# Side-chain requirements for a nanobody against a bacterial DUF4440 protein

The target is a bacterial protein containing a DUF4440 domain, and the sequence used may represent only that domain.

Target sequence: MANAAELHRQMLDAVLDRDFDKLRDLCHADYVYAGGDGVEQKGADAGVAVAETYSTAFPDLSFEIRSQYEFDGDVSVLELTARGTHEAELEGIPPTGRRVEVVVCNIIEIQDGKIYREREYFDGLSLMQQLGVIEG

Starting nanobody sequence: QVKLQESGGGLVQPGESLTLSCAVSVRISNFVAVGWYRQAPGKQREMVASIYGKALTIYLDSVKGRFTVSRDNTKNTVKLQMNSLKPEDTAIYYCNAAELRGGEVIDYWGQGTQVTVSS

The predicted pose of the binder on its target:
């Protein structure tokens, strides 16, 4: 049976492959996603929408795993560096053509062999500075 | 053609509140950023609170929890609610909007409104 660390790696691979059917299959029926604002978004389609947005905005998206921690097979924490070139609209920002490098903390919790909760944190100010939107 | 007009500044006592408003002459949904900067005498202009893209809001550390930036796309206004004002908040406050045009960020500025907090 796949543990949380293995499921976390499968999730990253599915994002990079834009395999949204696989992403849905990994999600528990009651899956919840929350970003840095702490606002919960319910349903596997919420997680797919986030993955689709970023993989579309950064077609060359890549992940470098910095650290991974697993607890009791049920929780995985990934620290990773996400890299890509901004080539489509992201959160109301038109494509800038700029390359970004962002350190991300991603946390999943497993229930019934599926991803039940996902939380993701990164420095939004750093991202906007790298996109060139902030430096006025 | 882009015009930014601030209002709501004034003289207040420490601990009081003010609301700044900025009327924008075009649709504010077209800007990649809208927000507020301030400049105290002898200091450089600094970002106070800004909204980037659809919803990313960033605040100067010293105003977090006291100030709230918001926008109303229907009325084309950007507001700054300033609570628990301190003498160090004394400055000219400028409305800012940033447009992405041809890959370059173009900033627009209002003329500024004075906020003075008694010492």
């Amino acid at each position: 049976m796949a543990n949380a660390a293995e499921l976390h790696r499968q999730m990253l691979d599915a994002v990079l492959d834009r395999d949204f059917d696989k992403l849905r299959d990994l999600c528990h029926a009651d899956y919840v996603y929350a970003g840095g604002d702490g606002v919960e978004q319910k349903g596997a389609d919420a997680g797919v929408a986030v993955a689709e947005t970023y993989s579309t905005a950064f077609p060359d998206l890549s992940f470098e795993i910095r650290s991974q921690y697993e607890f009791d097979g049920d929780v995985s924490v990934l620290e990773l560096t996400a890299r890509g070139t901004h080539e489509a609209e992201l959160e109301g920002i038109p494509p800038t053509g700029r390359r970004v490098e962002v350190v991300v903390c991603n946390i999943i919790e497993i229930q019934d062999g599926k991803i039940y909760r996902e939380r993701e944190y990164f420095d939004g100010l750093s991202l906007m500075q790298q996109l060139g939107v902030i430096e006025g | 053609q882009v015009k930014l007009q601030e209002s709501g500044g004034g003289l207040v006592q420490p601990g009081e509140s003010l609301t700044l408003s900025c009327a924008v002459s075009v649709r504010i949904s077209n800007f990649v950023a809208v927000g507020w900067y301030r400049q105290a005498p002898g200091k450089q202009r600094e970002m106070v609170a800004s909204i980037y893209g659809k919803a990313l809001t960033i605040y100067l550390d010293s105003v977090k929890g006291r100030f709230t930036v918001s926008r109303d796309n229907t009325k084309n206004t950007v507001k700054l609610q300033m609570n628990s004002l301190k003498p160090e908040d004394t400055a000219i406050y400028y409305c800012n909007a940033a447009e992405l045009r041809g890959g370059e960020v173009i900033d627009y500025w209002g003329q500024g409104t004075q906020v003075t907090v008694s010492s």

The site considered here centres on two stretches of the target. One runs from E87 to R98 and is mostly loop. The other comprises a helix bearing G124, L125, M128 and L131, followed by a tail from G132 to E135. Both chains are numbered sequentially, without an antibody numbering scheme.

All structures and outcomes are computed, with each substitution judged from a predicted interface and none measured. Each trial is compared with the parent sequence, meaning the best design at that point. The starting nanobody cannot be placed on the target with confidence.

## 1. V to L at position 105

The substitution of V to L at position 105, in CDR3, is predicted to be helpful. The nanobody now takes up a defined position, with L105 resting against target V133. The longer side chain may reach a nonpolar surface that valine cannot, although the start offers no reliable structure for comparison. This variant becomes the parent sequence.

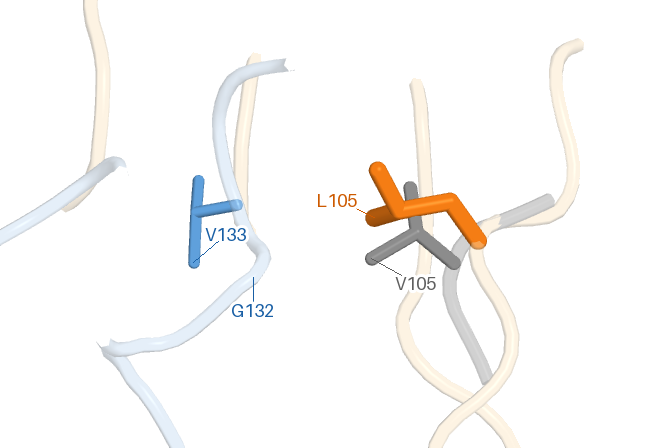
V to L at position 105 beside target G132 and V133, with the old side chain gray, the new one orange and target residues blue. Dashes in these pictures mark polar contacts in a single prediction; the text follows the consensus of the predictions, so the two can differ.

## 2. L to K at position 56 and I to V at position 58

Changing L to K at position 56 and I to V at position 58, both in CDR2, gives a much poorer predicted binder. In the parent sequence, L56 lies against target G124 and M128, while I58 has no consistent partner. The variant has no dependable placement. A charge probably suits this nonpolar helix face badly, but the two effects cannot be separated.

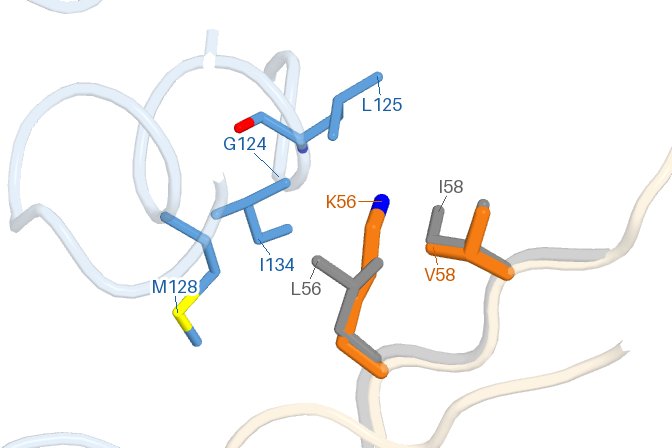
L to K at position 56 and I to V at position 58, overlaid on the earlier pose near target G124, L125, M128 and I134.

## 3. V to A at position 32 and L to I at position 105

With V to A at position 32, in CDR1, and L to I at position 105, the modelled interface deteriorates sharply. Binder V32 had bridged the two target stretches through I93, P94 and V133, and L105 had also touched V133. The complex now becomes uncertain. Alanine may leave a hydrophobic gap, though the altered branching at 105 could contribute.

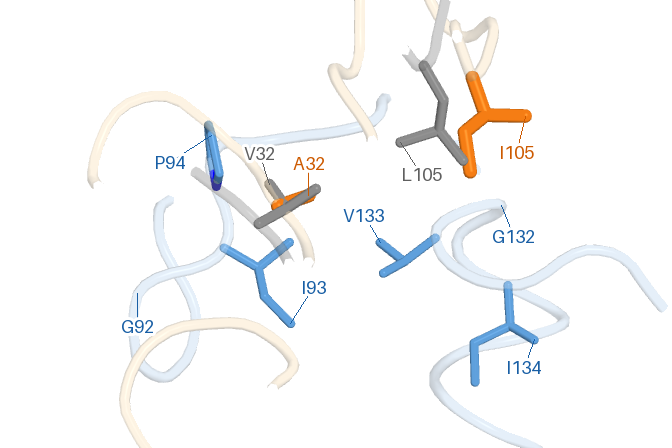
V to A at position 32 and L to I at position 105, with target I93, P94, G132 and V133.

## 4. G to R at position 103

The calculation disfavors G to R at position 103, in CDR3. The glycine has no regular contact with the target, and the arginine variant cannot be positioned reliably. Contacts therefore offer no explanation, and the parent sequence is retained.

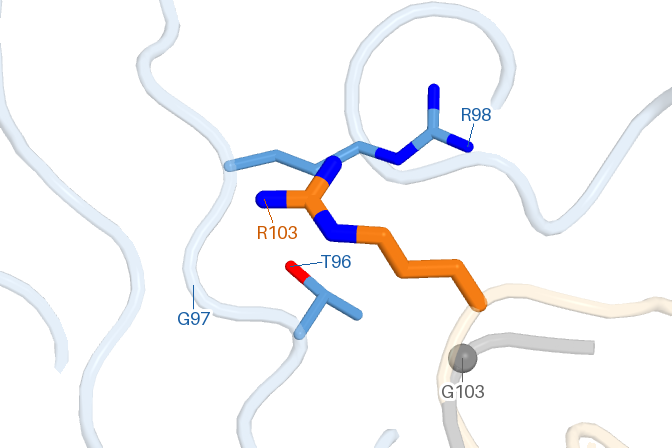
G to R at position 103, near target T96, G97 and R98.

## 5. L to F at position 56

Changing L to F at position 56 is computed to be favorable. The phenylalanine keeps leucine's contacts with target G124 and M128 and adds L125 and I134. Its broad ring appears to cover more of the hydrophobic patch where helix and tail meet. F56 is carried forward.

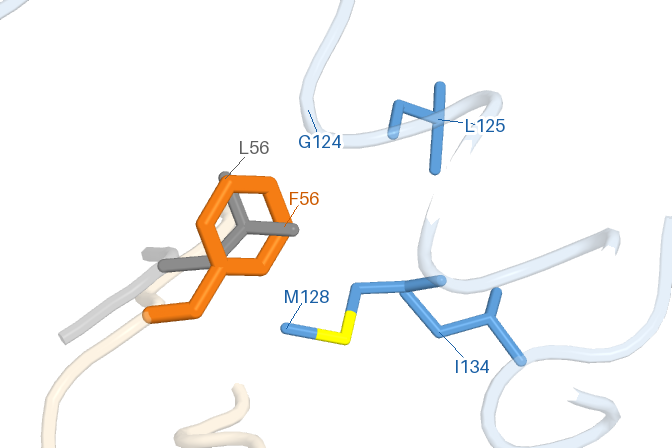
L to F at position 56, with target G124, L125, M128 and I134.

## 6. Y to I at position 52 and G to L at position 53

Together, Y to I at position 52 and G to L at position 53, both in CDR2, are predicted to be very harmful. Binder Y52 had rested on target V133 and I134, while G53 only grazed E91, G92 and I93. No convincing arrangement survives. Leucine might crowd the target loop, but removal of the tyrosine ring could also matter.

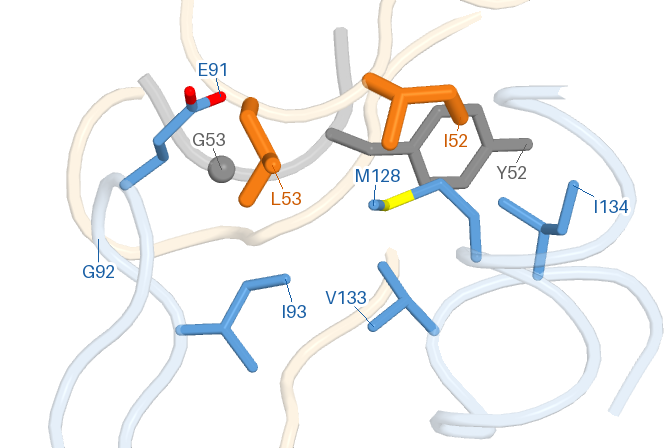
Y to I at position 52 and G to L at position 53, with target E91, G92, I93, V133 and I134.

## 7. F to Y at position 56 and L to I at position 105

The variant with F to Y at position 56 and L to I at position 105 is a poorer predicted binder. Y56 retains target G124, L125 and M128 and hydrogen-bonds to the L125 backbone, but loses I134. At 105, either residue merely brushes target G132 and V133. The visible changes thus point tentatively to position 56, where a hydrogen bond may not repay lost hydrophobic contact.

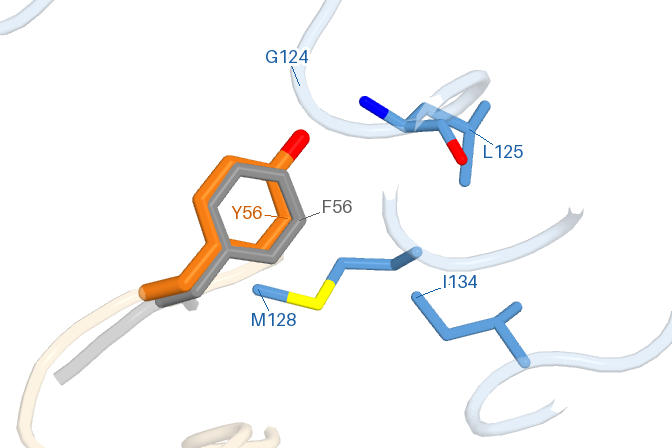
F to Y at position 56, with target G124, L125, M128 and I134.

## 8. G to K at position 53

G to K at position 53 is strongly disfavored by the calculation. Glycine sits at the edge of contact with target E91, G92 and I93, and with lysine the nanobody loses its defined placement, despite the nearby acid. Taken with the leucine variant, this suggests that the position lacks room for a large side chain or needs glycine's backbone flexibility.

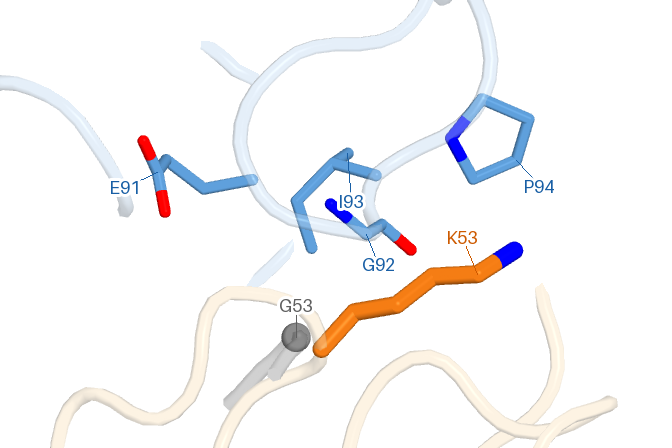
G to K at position 53, overlaid on the earlier pose beside target E91, G92, I93 and P94.

## 9. Y to V at position 52 and D to Y at position 107

The modelled interface improves with Y to V at position 52 and D to Y at position 107, in CDR3. The nanobody shifts, and V52 adds target I93 and M128 to the tyrosine's partners, V133 and I134. Whereas D107 had no stable contact, Y107 hydrogen-bonds to the target G132 backbone and lies against E135.

Elsewhere, binder A33 meets target V133, and framework Y37 contacts E135 and hydrogen-bonds to its backbone, while F56 leaves target L125. The smaller valine may allow closer seating, and removing aspartate may ease the approach to the acidic tail. Neither effect is isolated, and both substitutions enter the parent sequence.

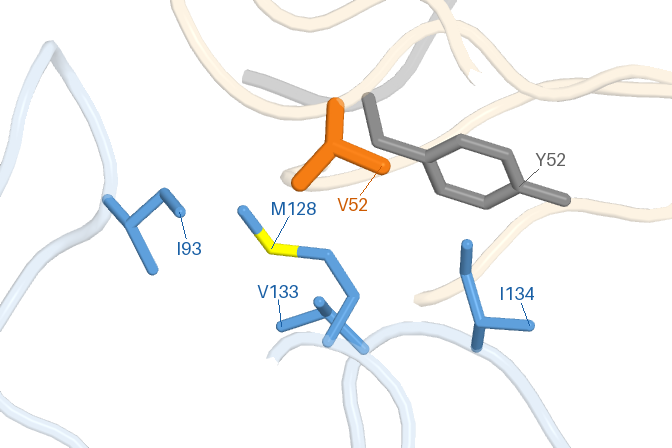
Y to V at position 52, with target I93, M128, V133 and I134.

## 10. L to H at position 105

L to H at position 105 is predicted to be harmless, without a clear gain. Histidine keeps leucine's contact with target G132, adds packing against R98, and hydrogen-bonds to R98 and the L131 backbone. Binder V32 trades target P94 for I93. The cost of taking polar groups out of water may offset the new bonds, and L105 stays.

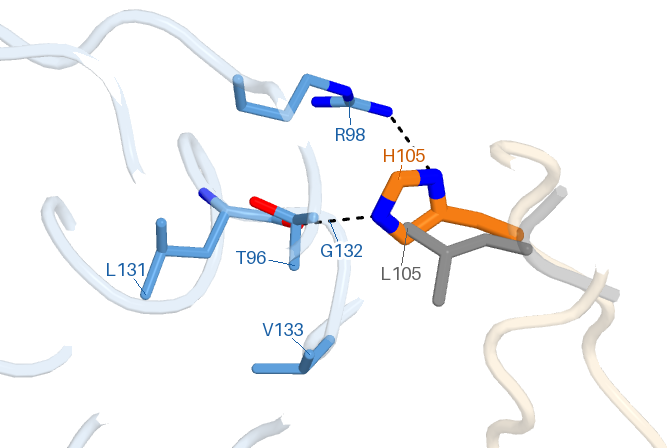
L to H at position 105, with target R98, L131, G132 and V133.

## 11. I to W at position 58

Changing I to W at position 58 is computed to be unfavorable. In the shifted pose, isoleucine touches target L125, M128 and I134, whereas tryptophan keeps only L125. Binder Y37 also loses its packing against target E135, and binder K54 against G92. The double ring is probably too bulky to settle here without disturbing its neighbours.

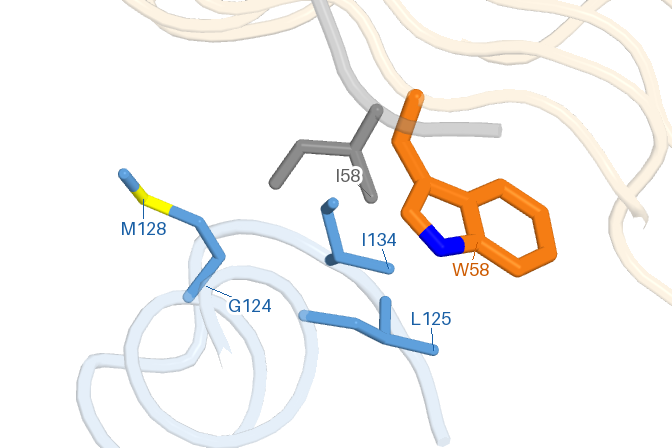
I to W at position 58, with target G124, L125, M128 and I134.

## 12. V to Y at position 32 and I to A at position 58

Combining V to Y at position 32 with I to A at position 58 yields a far poorer predicted binder. V32 had contacted target P94 and V133, and I58 had covered L125, M128 and I134. The variant cannot be located with any assurance. Crowding at 32, a cavity at 58, or both could be responsible.

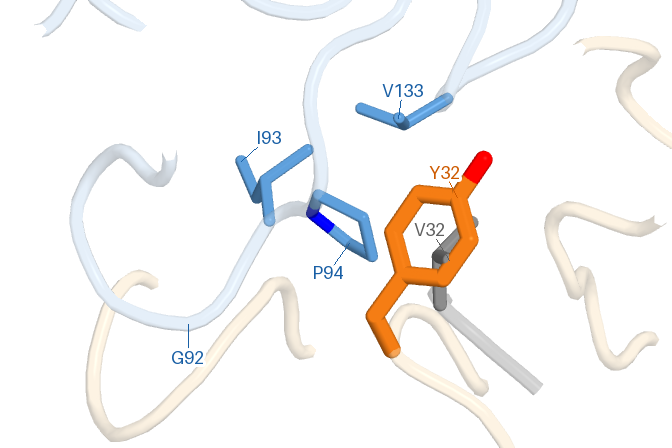
V to Y at position 32, with target G92, I93, P94 and V133.

## 13. G to R at position 103

On the present parent sequence, G to R at position 103 is favored by the calculation. Where glycine had no lasting contact, arginine lies along target T96 and G97 and forms a salt bridge with E87. Binder V32 exchanges target P94 for I93. The same substitution was disfavored in trial 4, so the intervening changes presumably provide a pose in which arginine can reach the acid. R103 is kept.

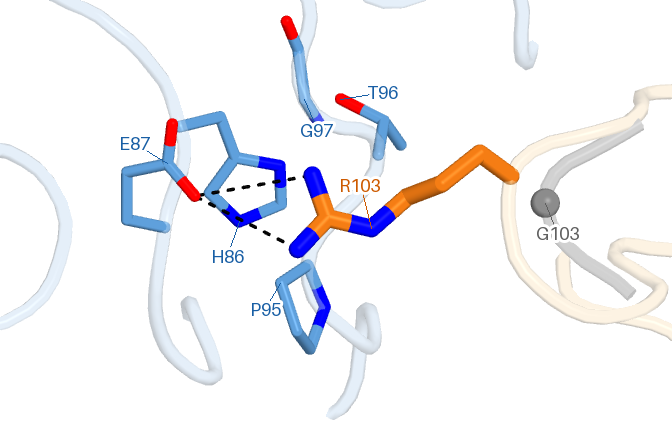
G to R at position 103, with target E87, P95, T96 and G97.

## 14. K to R at position 54 and L to I at position 105

The pair K to R at position 54, in CDR2, and L to I at position 105 is predicted to be helpful. Arginine preserves lysine's packing against target E91 and G92 and its backbone hydrogen bond with E91, and adds a salt bridge to E89. I105 keeps target G132 but gives up V133, while binder Y107 picks up packing against E135. The salt bridge is a plausible cause, though it is not tested separately. Both substitutions are carried forward.

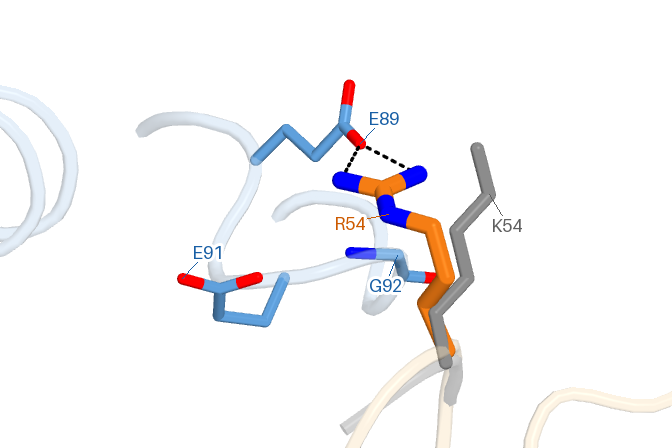
K to R at position 54, with target E89, E91 and G92.

## 15. A to S at position 55

A to S at position 55, in CDR2, is computed to be essentially neutral. Alanine only skims target E91, and serine makes no persistent contact. The position seems too peripheral for a hydroxyl to matter, and the parent sequence is unchanged.

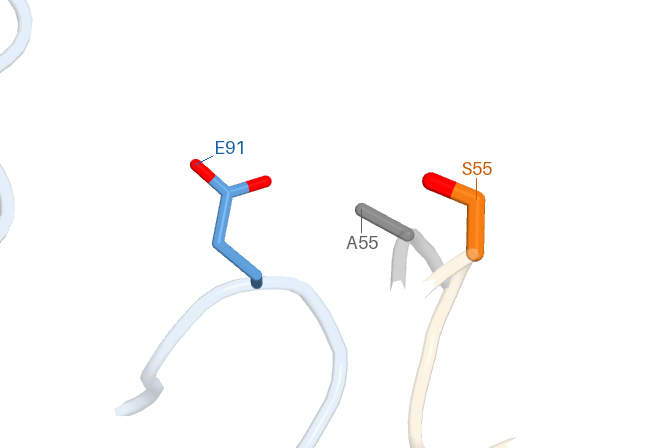
A to S at position 55, near target E91.

## 16. V to L at position 32 and R to L at position 103

With V to L at position 32 and R to L at position 103, the modelled interface deteriorates greatly. L32 retains target I93 and V133, but L103 cannot form the E87 salt bridge and only grazes P95, T96 and G97. Binder A33 loses target V133, and binder L100 loses T96. The missing charge pair is a likely cost, and extra bulk at 32 may also displace nearby residues.

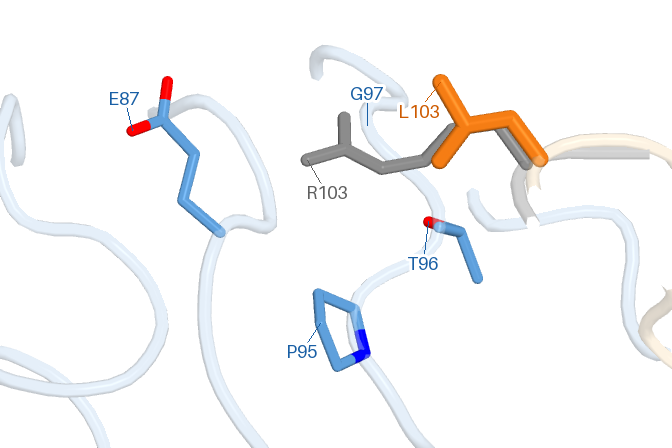
R to L at position 103, with target E87, P95, T96 and G97.

## 17. A to V at position 33 and I to S at position 105

A to V at position 33, in CDR1, together with I to S at position 105 is predicted to be harmful. V33 adds target I134 to alanine's V133 contact, S105 replaces packing on target G132 with a hydrogen bond to its backbone, and binder L100 gains V133. However, three other packing contacts disappear: binder Y37 with target E135, M47 with I134, and V52 with V133. The larger residue at 33 may nudge the tail away from these partners, although serine could share responsibility.

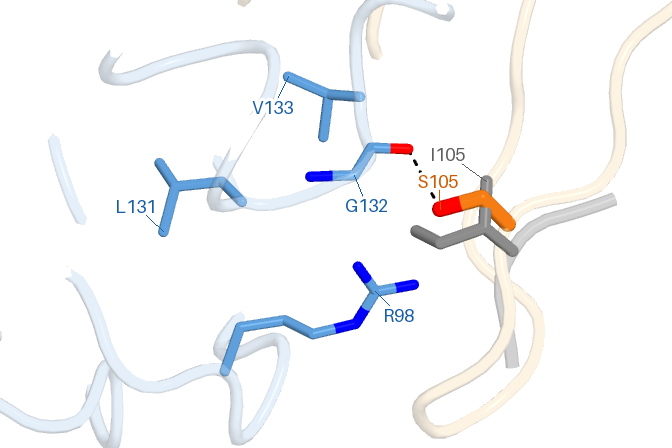
I to S at position 105, with target R98, L131, G132 and V133.

## 18. T to I at position 57 and I to F at position 58

Changing T to I at position 57, in CDR2, and I to F at position 58 gives a better predicted binder. Neither residue at 57 engages the target consistently. F58 keeps target L125, M128 and I134 and adds G124. A single ring seems to fill this patch without the disruption seen with tryptophan, though an indirect contribution from I57 remains possible. Both substitutions are retained.

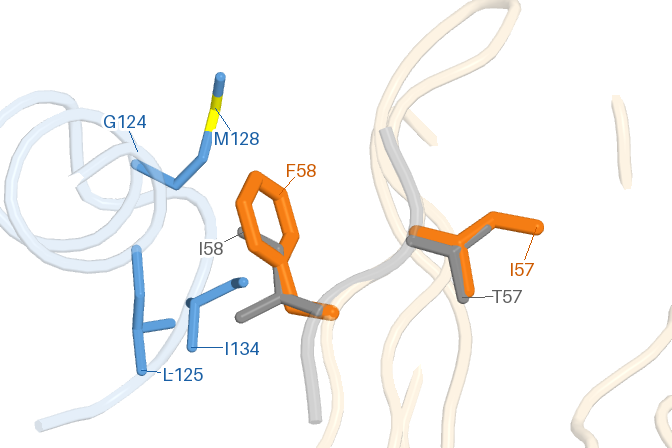
T to I at position 57 and I to F at position 58, with target G124, L125, M128 and I134.

## The final design and what the target favors

The variant from trial 18 is the best overall, a far better predicted binder than the start, with a confidently modelled interface. Its new residues are V52, R54, F56, I57, F58, R103, I105 and Y107.

Final nanobody sequence: QVKLQESGGGLVQPGESLTLSCAVSVRISNFVAVGWYRQAPGKQREMVASIVGRAFIFYLDSVKGRFTVSRDNTKNTVKLQMNSLKPEDTAIYYCNAAELRGREIIYYWGQGTQVTVSS

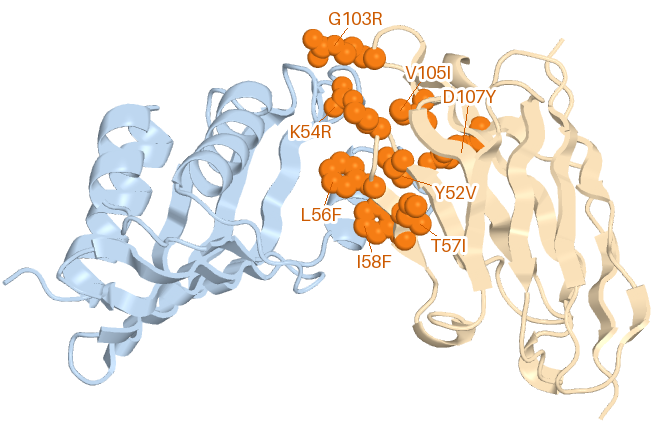
The whole final complex, with the target pale blue, the binder pale orange and side chains that differ from the start as orange spheres.

The predictions favor a closely fitted hydrophobic centre over target I93, L125, M128, V133 and I134. Compact residues, V32, A33 and V52 on the binder, surround target V133. Phenylalanines suit the broader surfaces: F58 covers the target helix and I134, while F56 ends up against E91, I93 and M128. Binder M47 and S50 also contact target I134, and L100 rests on P94 and T96.

Around this centre, the calculation favors arginines that can reach the acidic loop, with binder R103 pairing with target E87, and R54 with E89 and E91. The target's terminal E135 is held by framework Y37, R45 and W109 together with Y107, which also hydrogen-bonds to the target G132 backbone. Binder position 105 accepts leucine, isoleucine or histidine in suitable backgrounds, and 55 accepts alanine or serine.

The predictions argue against replacing binder G53 with a large residue or placing tryptophan at 58. Less certainly, because the evidence comes from paired substitutions, they discourage resizing V32, enlarging A33, shrinking the residue at 58, putting lysine or tyrosine at 56, and removing the charge at 103. Added hydrogen bonds are not enough by themselves, and the modelled interface generally fares best when new contacts leave the central packing intact.